Side-chain changes in a nanobody against a secreted Pseudomonadota protein

The target is a secreted protein from Pseudomonadota, or possibly one domain of it: MKQVVLATTFIVASSSIYAQTETEVVKPAPTVSTQAQSKFFDAINQHCGQSYQGEVTVDTPASGGFSGDLIMHVRKCSDQRIEIPFHVGDDHSRTWILTQTGSGISLKHDHRQPDGNYDQLTMYGGHTEDAGYASAQSFPVDAYSQELFIELGVPQSNTNIWQMYIHEETFTYRLIREGREFRVDFDLTEPVETPVTPWGYAD

The starting nanobody, numbered sequentially along its chain: QVQLVESGGGLVQSGDSLRLSCTASGRPMAYWHQGWYRQAPGKRRELVADITMWYAPHYADSVKGRFTISRDNTKDTVYLQMNSLKPEDTAVYYCNAFTTNHLVYYWGKGTQVTVSS

Co-folded model of the target and the binder:
Amino acid sequence: MKQVVLATTFIVASSSIYAQTETEVVKPAPTVSTQAQSKFFDAINQHCGQSYQGEVTVDTPASGGFSGDLIMHVRKCSDQRIEIPFHVGDDHSRTWILTQTGSGISLKHDHRQPDGNYDQLTMYGGHTEDAGYASAQSFPVDAYSQELFIELGVPQSNTNIWQMYIHEETFTYRLIREGREFRVDFDLTEPVETPVTPWGYAD
Amino acid sequence: QVQLVESGGGLVQSGDSLRLSCTASGRPMAYWHQGWYRQAPGKRRELVADITMWYAPHYADSVKGRFTISRDNTKDTVYLQMNSLKPEDTAVYYCNAFTTNHLVYYWGKGTQVTVSS
Repeated sequence: MKQVVLATTFIVASSSIYAQTETEVVKPAPTVSTQAQSKFFDAINQHCGQSYQGEVTVDTPASGGFSGDLIMHVRKCSDQRIEIPFHVGDDHSRTWILTQTGSGISLKHDHRQPDGNYDQLTMYGGHTEDAGYASAQSFPVDAYSQELFIELGVPQSNTNIWQMYIHEETFTYRLIREGREFRVDFDLTEPVETPVTPWGYAD
Repeated sequence: QVQLVESGGGLVQSGDSLRLSCTASGRPMAYWHQGWYRQAPGKRRELVADITMWYAPHYADSVKGRFTISRDNTKDTVYLQMNSLKPEDTAVYYCNAFTTNHLVYYWGKGTQVTVSS
């Protein structure tokens, strides 16, 4: 039985219409997570609003591709979603998106162009397949991402496993697959100034 | 799936200029970042310059002001203009192409640049 209320608002735009719509009862996807996954999410949420500087600690085979200041910003946070821009010098294209789903946590990589439009290599990522740990979660590549990687000519990424670690003094972003490891460690003990808005996002 | 071929290396004297080219085949470069790295004998391979698929260049401090990276996506080619060359620039120069997430790299075979005193 739902109730509700009318209308109102939205559709229209315009008009003040009283810009009113029928009240929609849209339930977010159920937040079903293990205790470890809930604690992992809560540990990151405790840093909401803060920014931290990181360093590349593993890059094998060496690429040197992440030059410049590396800054994460725990920018937008809710019970079900955390958005974390990852800035590399003046490159403001990347936002990590963590979502609590009906069966765990999803990690997606939102990549934007300087004009705010989506990159072709965007919204790829993975989903947890076990309970993980309160301090560490793994996100094996998902099927959407595998199809995207094939279409864009990088099928070696089809065995990617992303990992995120959260400890009192360090946050880690890590990617592994056969023949490739990339790791950035962020110092959570010294917040830095908030960077600019990531490309494609609004304040 | 991507093959890269460098050209333009050689032996020059200190103060001279060289222009390296790297042509890609297999896939259009419009969706890839491209770069130049170098490796001197006994040293690690190091970044010289890269350029995003949006034509934004980045340079190592040691070459800023002397080297210019550019790209022509209609020819799937990245260039490195090297001016005021020094003996310290002597190295094998490698081009690469890499994805926006920097997790997939394709490398060329390299071209030798030797700068004599």

All structures and binding outcomes here are computed predictions, not measurements.

1. What does L103P do in the nanobody's CDR3, where leucine rests against target L175 and F182 and its backbone hydrogen-bonds to target R177 and R180? The variant is a far poorer predicted binder than the starting design, and it cannot be placed reliably on the target. Proline has no backbone NH to donate and less hydrophobic reach, and either loss could matter. The starting sequence remains the working design.

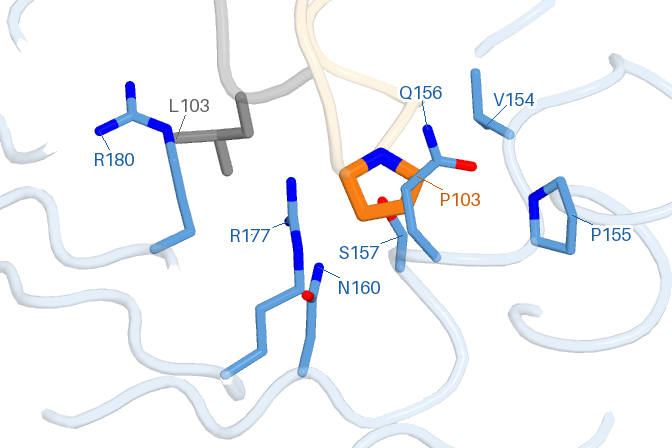
L103P laid onto the earlier pose near target R177 and R180, with the old side chain gray, the new one orange and target residues blue. These views use one predicted model apiece and draw its polar contacts as dashes; only those that persist from model to model count as bonds in the text.

2. How does N101T fare, given that this CDR3 asparagine lies against target Y124 and hydrogen-bonds to it? It is a much poorer predicted binder, with no dependable pose. Threonine is also polar, but it branches right beside the backbone, which may not suit the loop's shape here.

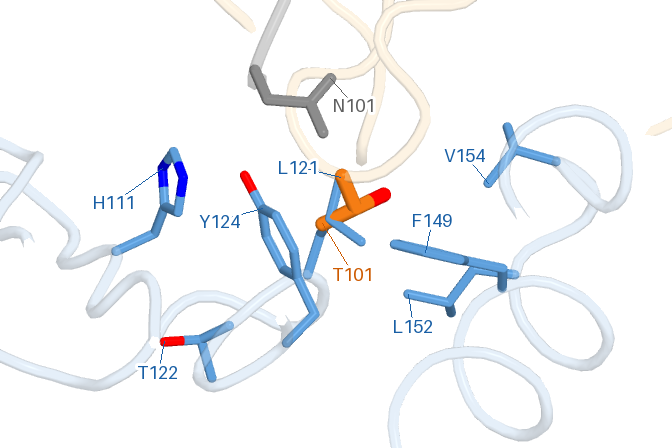
N101T laid onto the earlier pose, with target H111, L121 and Y124.

3. And N101Y, which sets an aromatic ring where the asparagine meets target Y124? This too is a far poorer predicted binder, and its position on the target is uncertain. Tyrosine can hydrogen-bond, but its ring may be too bulky for the space.

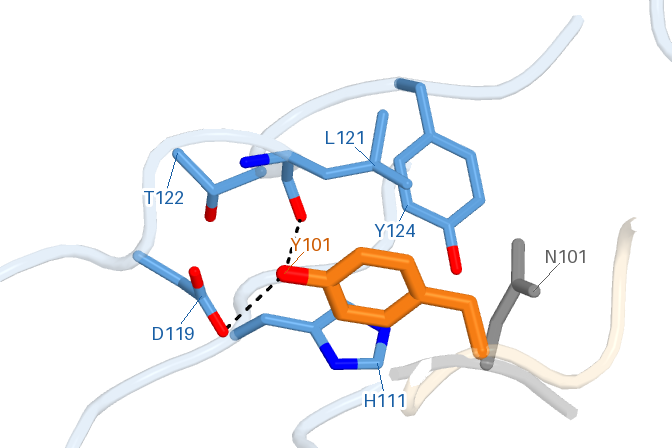
N101Y with target H111, D119, L121 and Y124.

4. In CDR2, a tryptophan lies against target Q113, P114 and W199, so what follows from W54F? The result is a far poorer predicted binder that finds no convincing pose. Phenylalanine is still aromatic, but its single ring probably covers too little of the proline and tryptophan surface opposite.

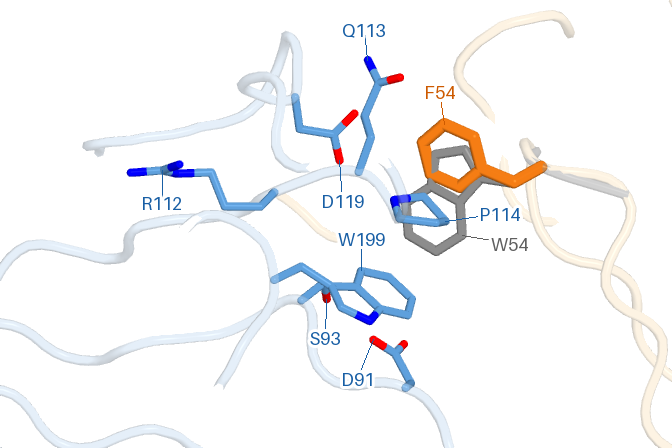
W54F laid onto the earlier pose, with target Q113, P114 and W199.

5. What about L103V, which shortens the CDR3 side chain touching target L175 and F182? The variant is a much poorer predicted binder, without a trustworthy pose. Valine keeps the backbone NH that proline lacks, so that group alone is not enough. Both results suggest that leucine's length is needed to reach this hydrophobic patch.

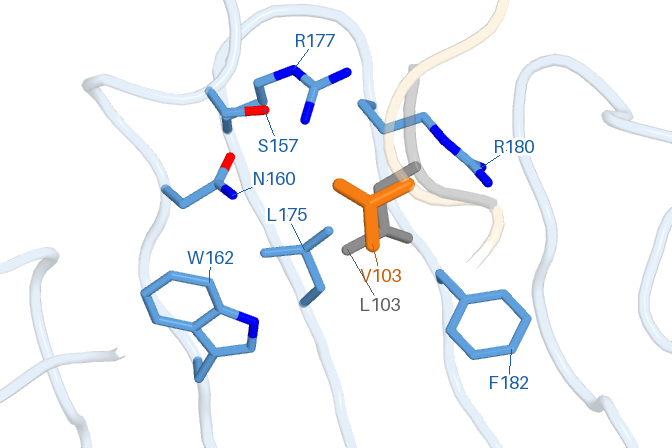
L103V with target L175, R177, R180 and F182.

6. One residue along, valine touches target V154 and Q156; what happens with V104P? A far poorer predicted binder results, and no reliable complex forms in the model. Proline is close to valine in size, but it restricts the backbone and may pull neighboring CDR3 residues out of place.

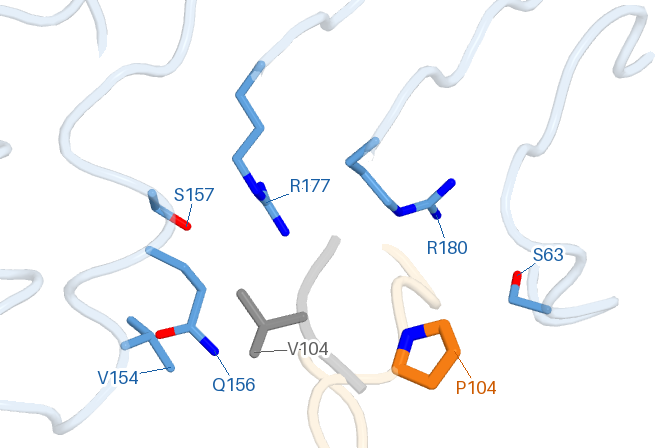
V104P laid onto the earlier pose, with target V154, Q156 and S157.

7. How does W54S compare, putting a small hydroxyl side chain where the CDR2 tryptophan meets target Q113, P114 and W199? It is a far poorer predicted binder, with its placement unresolved. Taken with phenylalanine, this suggests that the site needs the broad face of tryptophan.

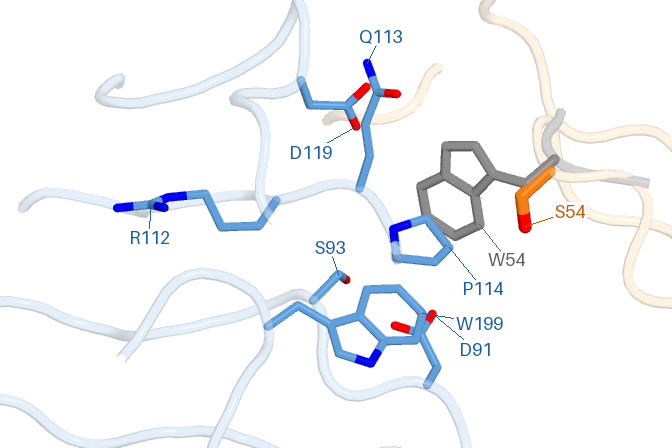
W54S laid onto the earlier pose, with target Q113, P114 and W199.

8. What comes of V104K, at the CDR3 valine beside target V154 and Q156? The lysine variant is a much poorer predicted binder and has no settled pose. A long, positively charged side chain probably fits badly against target V154, with target R177 also nearby. Neither replacement offers valine's pairing of a compact nonpolar side chain with an ordinary backbone.

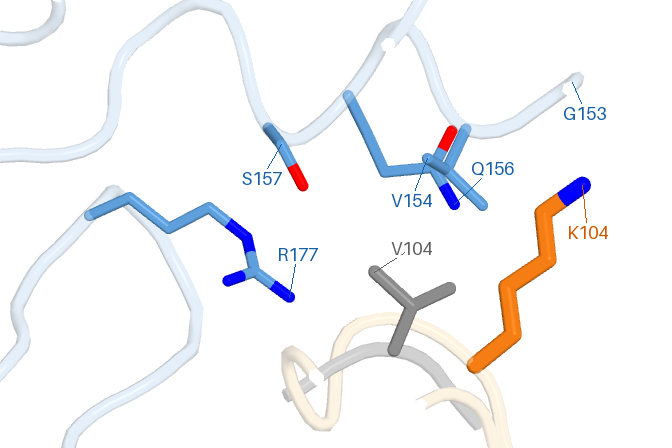
V104K with target V154, Q156 and R177.

9. What is the effect of A30S in CDR1, where the alanine has no steady contact with the target? The variant is a better predicted binder and becomes the working design. Serine makes no lasting contact either, so the contacts do not explain the gain. Its hydroxyl may influence the shape of the loop.

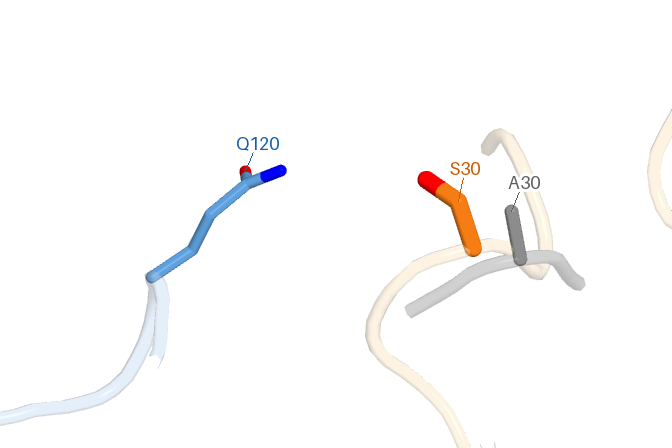
A30S near target Q120.

10. Next door in CDR1, a tyrosine rests against target Q120, so how does Y31L perform? It is a poorer predicted binder than the working design. Leucine still touches Q120, so the loss is not simply a missing contact. Its shape may fit this spot less well.

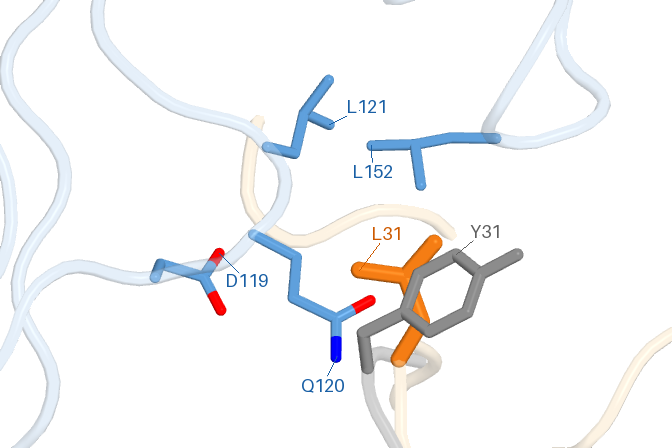
Y31L with target Q120, L121 and L152.

11. And Y31I, at the same tyrosine against target Q120? This variant is about as good a predicted binder as the working design, which stays as it is. Isoleucine keeps the Q120 contact and also reaches target L152, which may make up for the missing ring. Leucine and isoleucine are isomers, so shape appears to count for more than hydrophobicity alone.

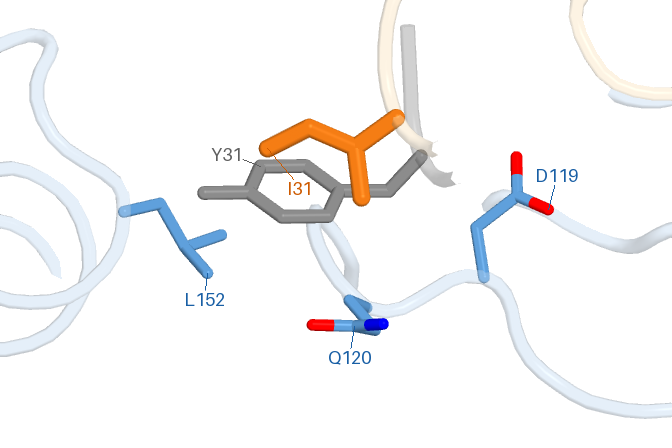
Y31I with target D119, Q120 and L152.

12. What does R27K do to a CDR1 arginine that hydrogen-bonds to the backbone of target E151 and lies along target L152 and G153? It gives a far poorer predicted binder. Lysine holds no steady contact with the target, although it keeps the positive charge. The likely requirement is arginine's flat guanidinium group, which can lie against the end of this helix while donating hydrogen bonds to its backbone.

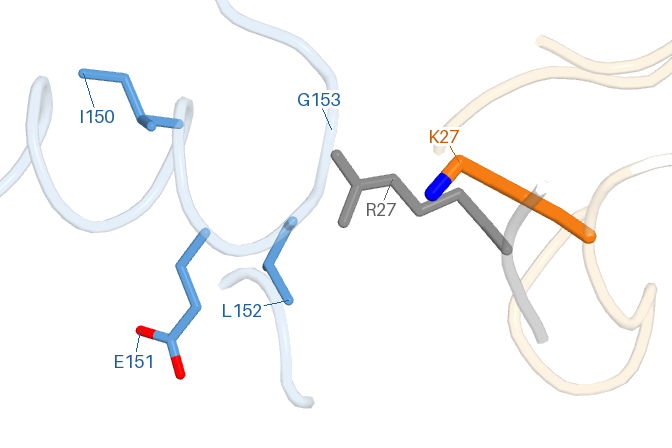
R27K with target E151, L152 and G153.

13. Back in CDR3, how does Y105N fare where the tyrosine leans on target S63? The variant is a comparable predicted binder and is not carried forward. Asparagine only grazes target S63 and G64. Binder W54 gains contact with target D91, while binder L103 loses its backbone hydrogen bond to target R180 and binder V104 loses touch with target Q156. These shifts may offset one another, and the ring at 105 appears dispensable.

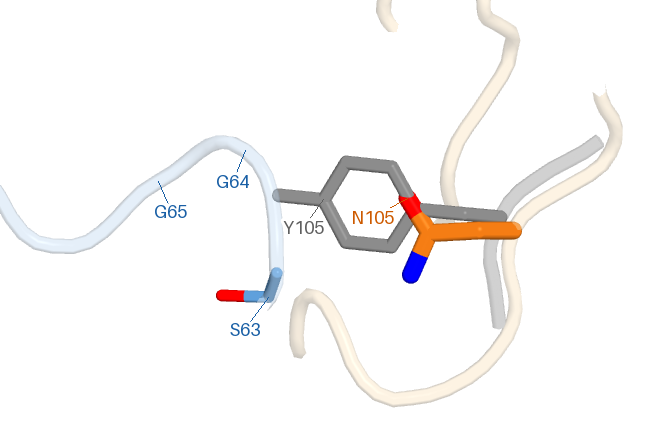
Y105N with target S63, G64 and G65.

14. What happens when N101E puts an acid in place of the CDR3 asparagine that hydrogen-bonds to target Y124? It is neither a better nor a poorer predicted binder, and the working design keeps asparagine. Glutamate just brushes target Y124 and W162, while binder W54 picks up target D91 and binder T99 picks up target V154. The hydrogen bond to Y124 therefore seems optional. What may separate asparagine and glutamate from threonine and tyrosine is a slender polar side chain, with neither a branch next to the backbone nor a ring.

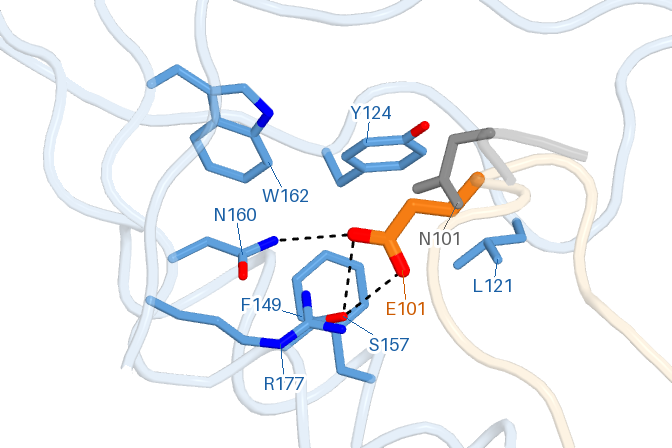
N101E with target Y124, W162 and R177.

15. The CDR3 histidine lies on target G65 and F66, with a backbone hydrogen bond to target R180; what does H102L bring? The variant is a far better predicted binder and becomes the working design, with A30S retained. Leucine occupies a different site, among target L121, Y124, F149, V154 and S157, and its backbone now bonds to target R177. Burying a nonpolar side chain in this largely hydrophobic pocket is the likely source of the gain. The surrounding interface rearranges too. Binder T100 moves against target G65 and gives up its hydrogen bonds to target R94 and D119, and framework Y37 loses its bond to the backbone of target S63. In CDR1, R27 adds a hydrogen bond to the backbone of target I150, and S30 forms one with target Q120.

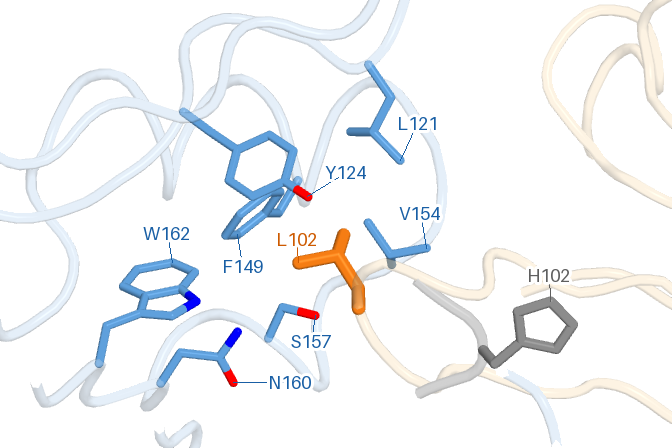
H102L, with the old binder laid onto the new pose, among target L121, Y124, F149, V154 and S157.

16. How does Y31L behave now that the tyrosine touches target Q120 and L152 and hydrogen-bonds to the L152 backbone? It is a far poorer predicted binder than the working design. Leucine makes only glancing contact with those residues, and binder S30 loses its bond to Q120. The penalty is larger than before, probably because tyrosine does more in this arrangement, including a hydrogen bond that leucine's side chain cannot make.

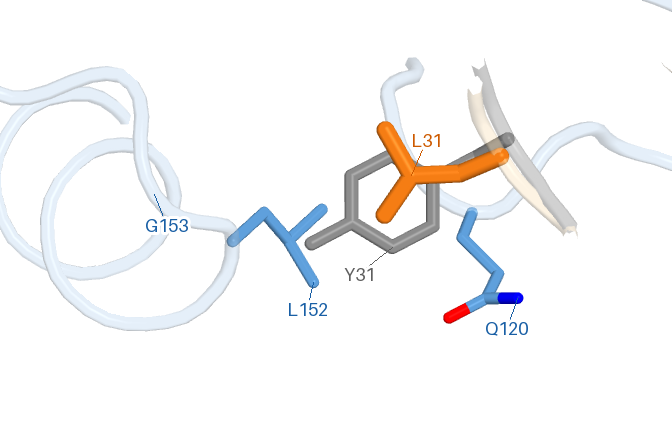
Y31L with target Q120, L152 and G153.

17. What of S30V, at the CDR1 serine that hydrogen-bonds to target Q120? The variant is a much poorer predicted binder, so serine stays. Valine has no hydroxyl and keeps no steady contact with the target. The lost bond probably contributes, although serine was favored over alanine before that bond appeared, so an effect on the loop itself is also possible.

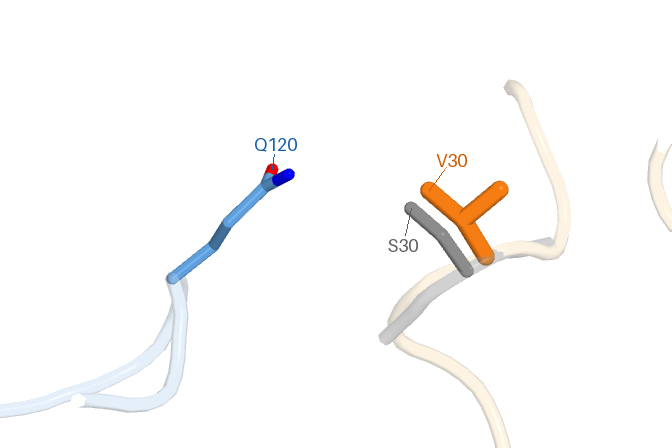
S30V near target Q120.

The best design overall carries A30S/H102L and is a far better predicted binder than the start, with a confidently modelled interface: QVQLVESGGGLVQSGDSLRLSCTASGRPMSYWHQGWYRQAPGKRRELVADITMWYAPHYADSVKGRFTISRDNTKDTVYLQMNSLKPEDTAVYYCNAFTTNLLVYYWGKGTQVTVSS

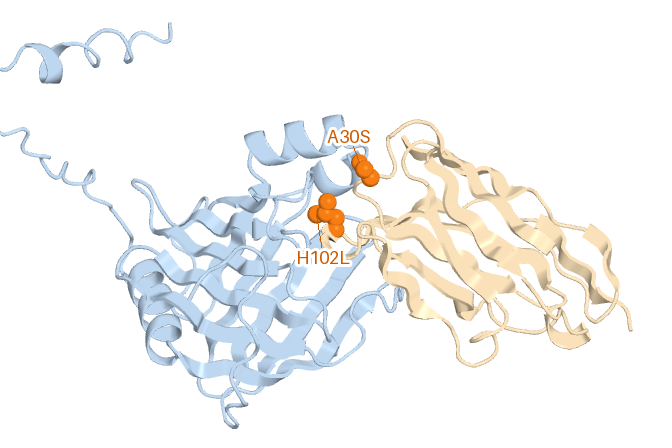
The whole final complex, with the target pale blue, the binder pale orange and the side chains changed by A30S/H102L as orange spheres.

What, then, does this target want from a binder? The predictions favor a hydrophobic core in CDR3. Leucine at 102 fills the pocket of target L121, Y124, F149 and V154. Leucine at 103 finally rests against target F66, R180 and F182, and the backbones of both leucines bond to target R177. A compact valine at 104 covers target V154. Position 101, which ends up against target R94 and H111, appears to suit a slender polar residue, and 105 accepts asparagine as well as tyrosine, though both positions were varied only before H102L.

Around that core, the predictions favor tryptophan at 54 against target P114 and W199, arginine at 27 for the backbone of target I150 and E151, serine at 30 for target Q120, and tyrosine at 31 for target Q120 and L152. They disfavor proline at 103 or 104, a shorter side chain at 103, lysine at 27 or 104, threonine or tyrosine at 101, smaller residues at 54, valine at 30 and leucine at 31.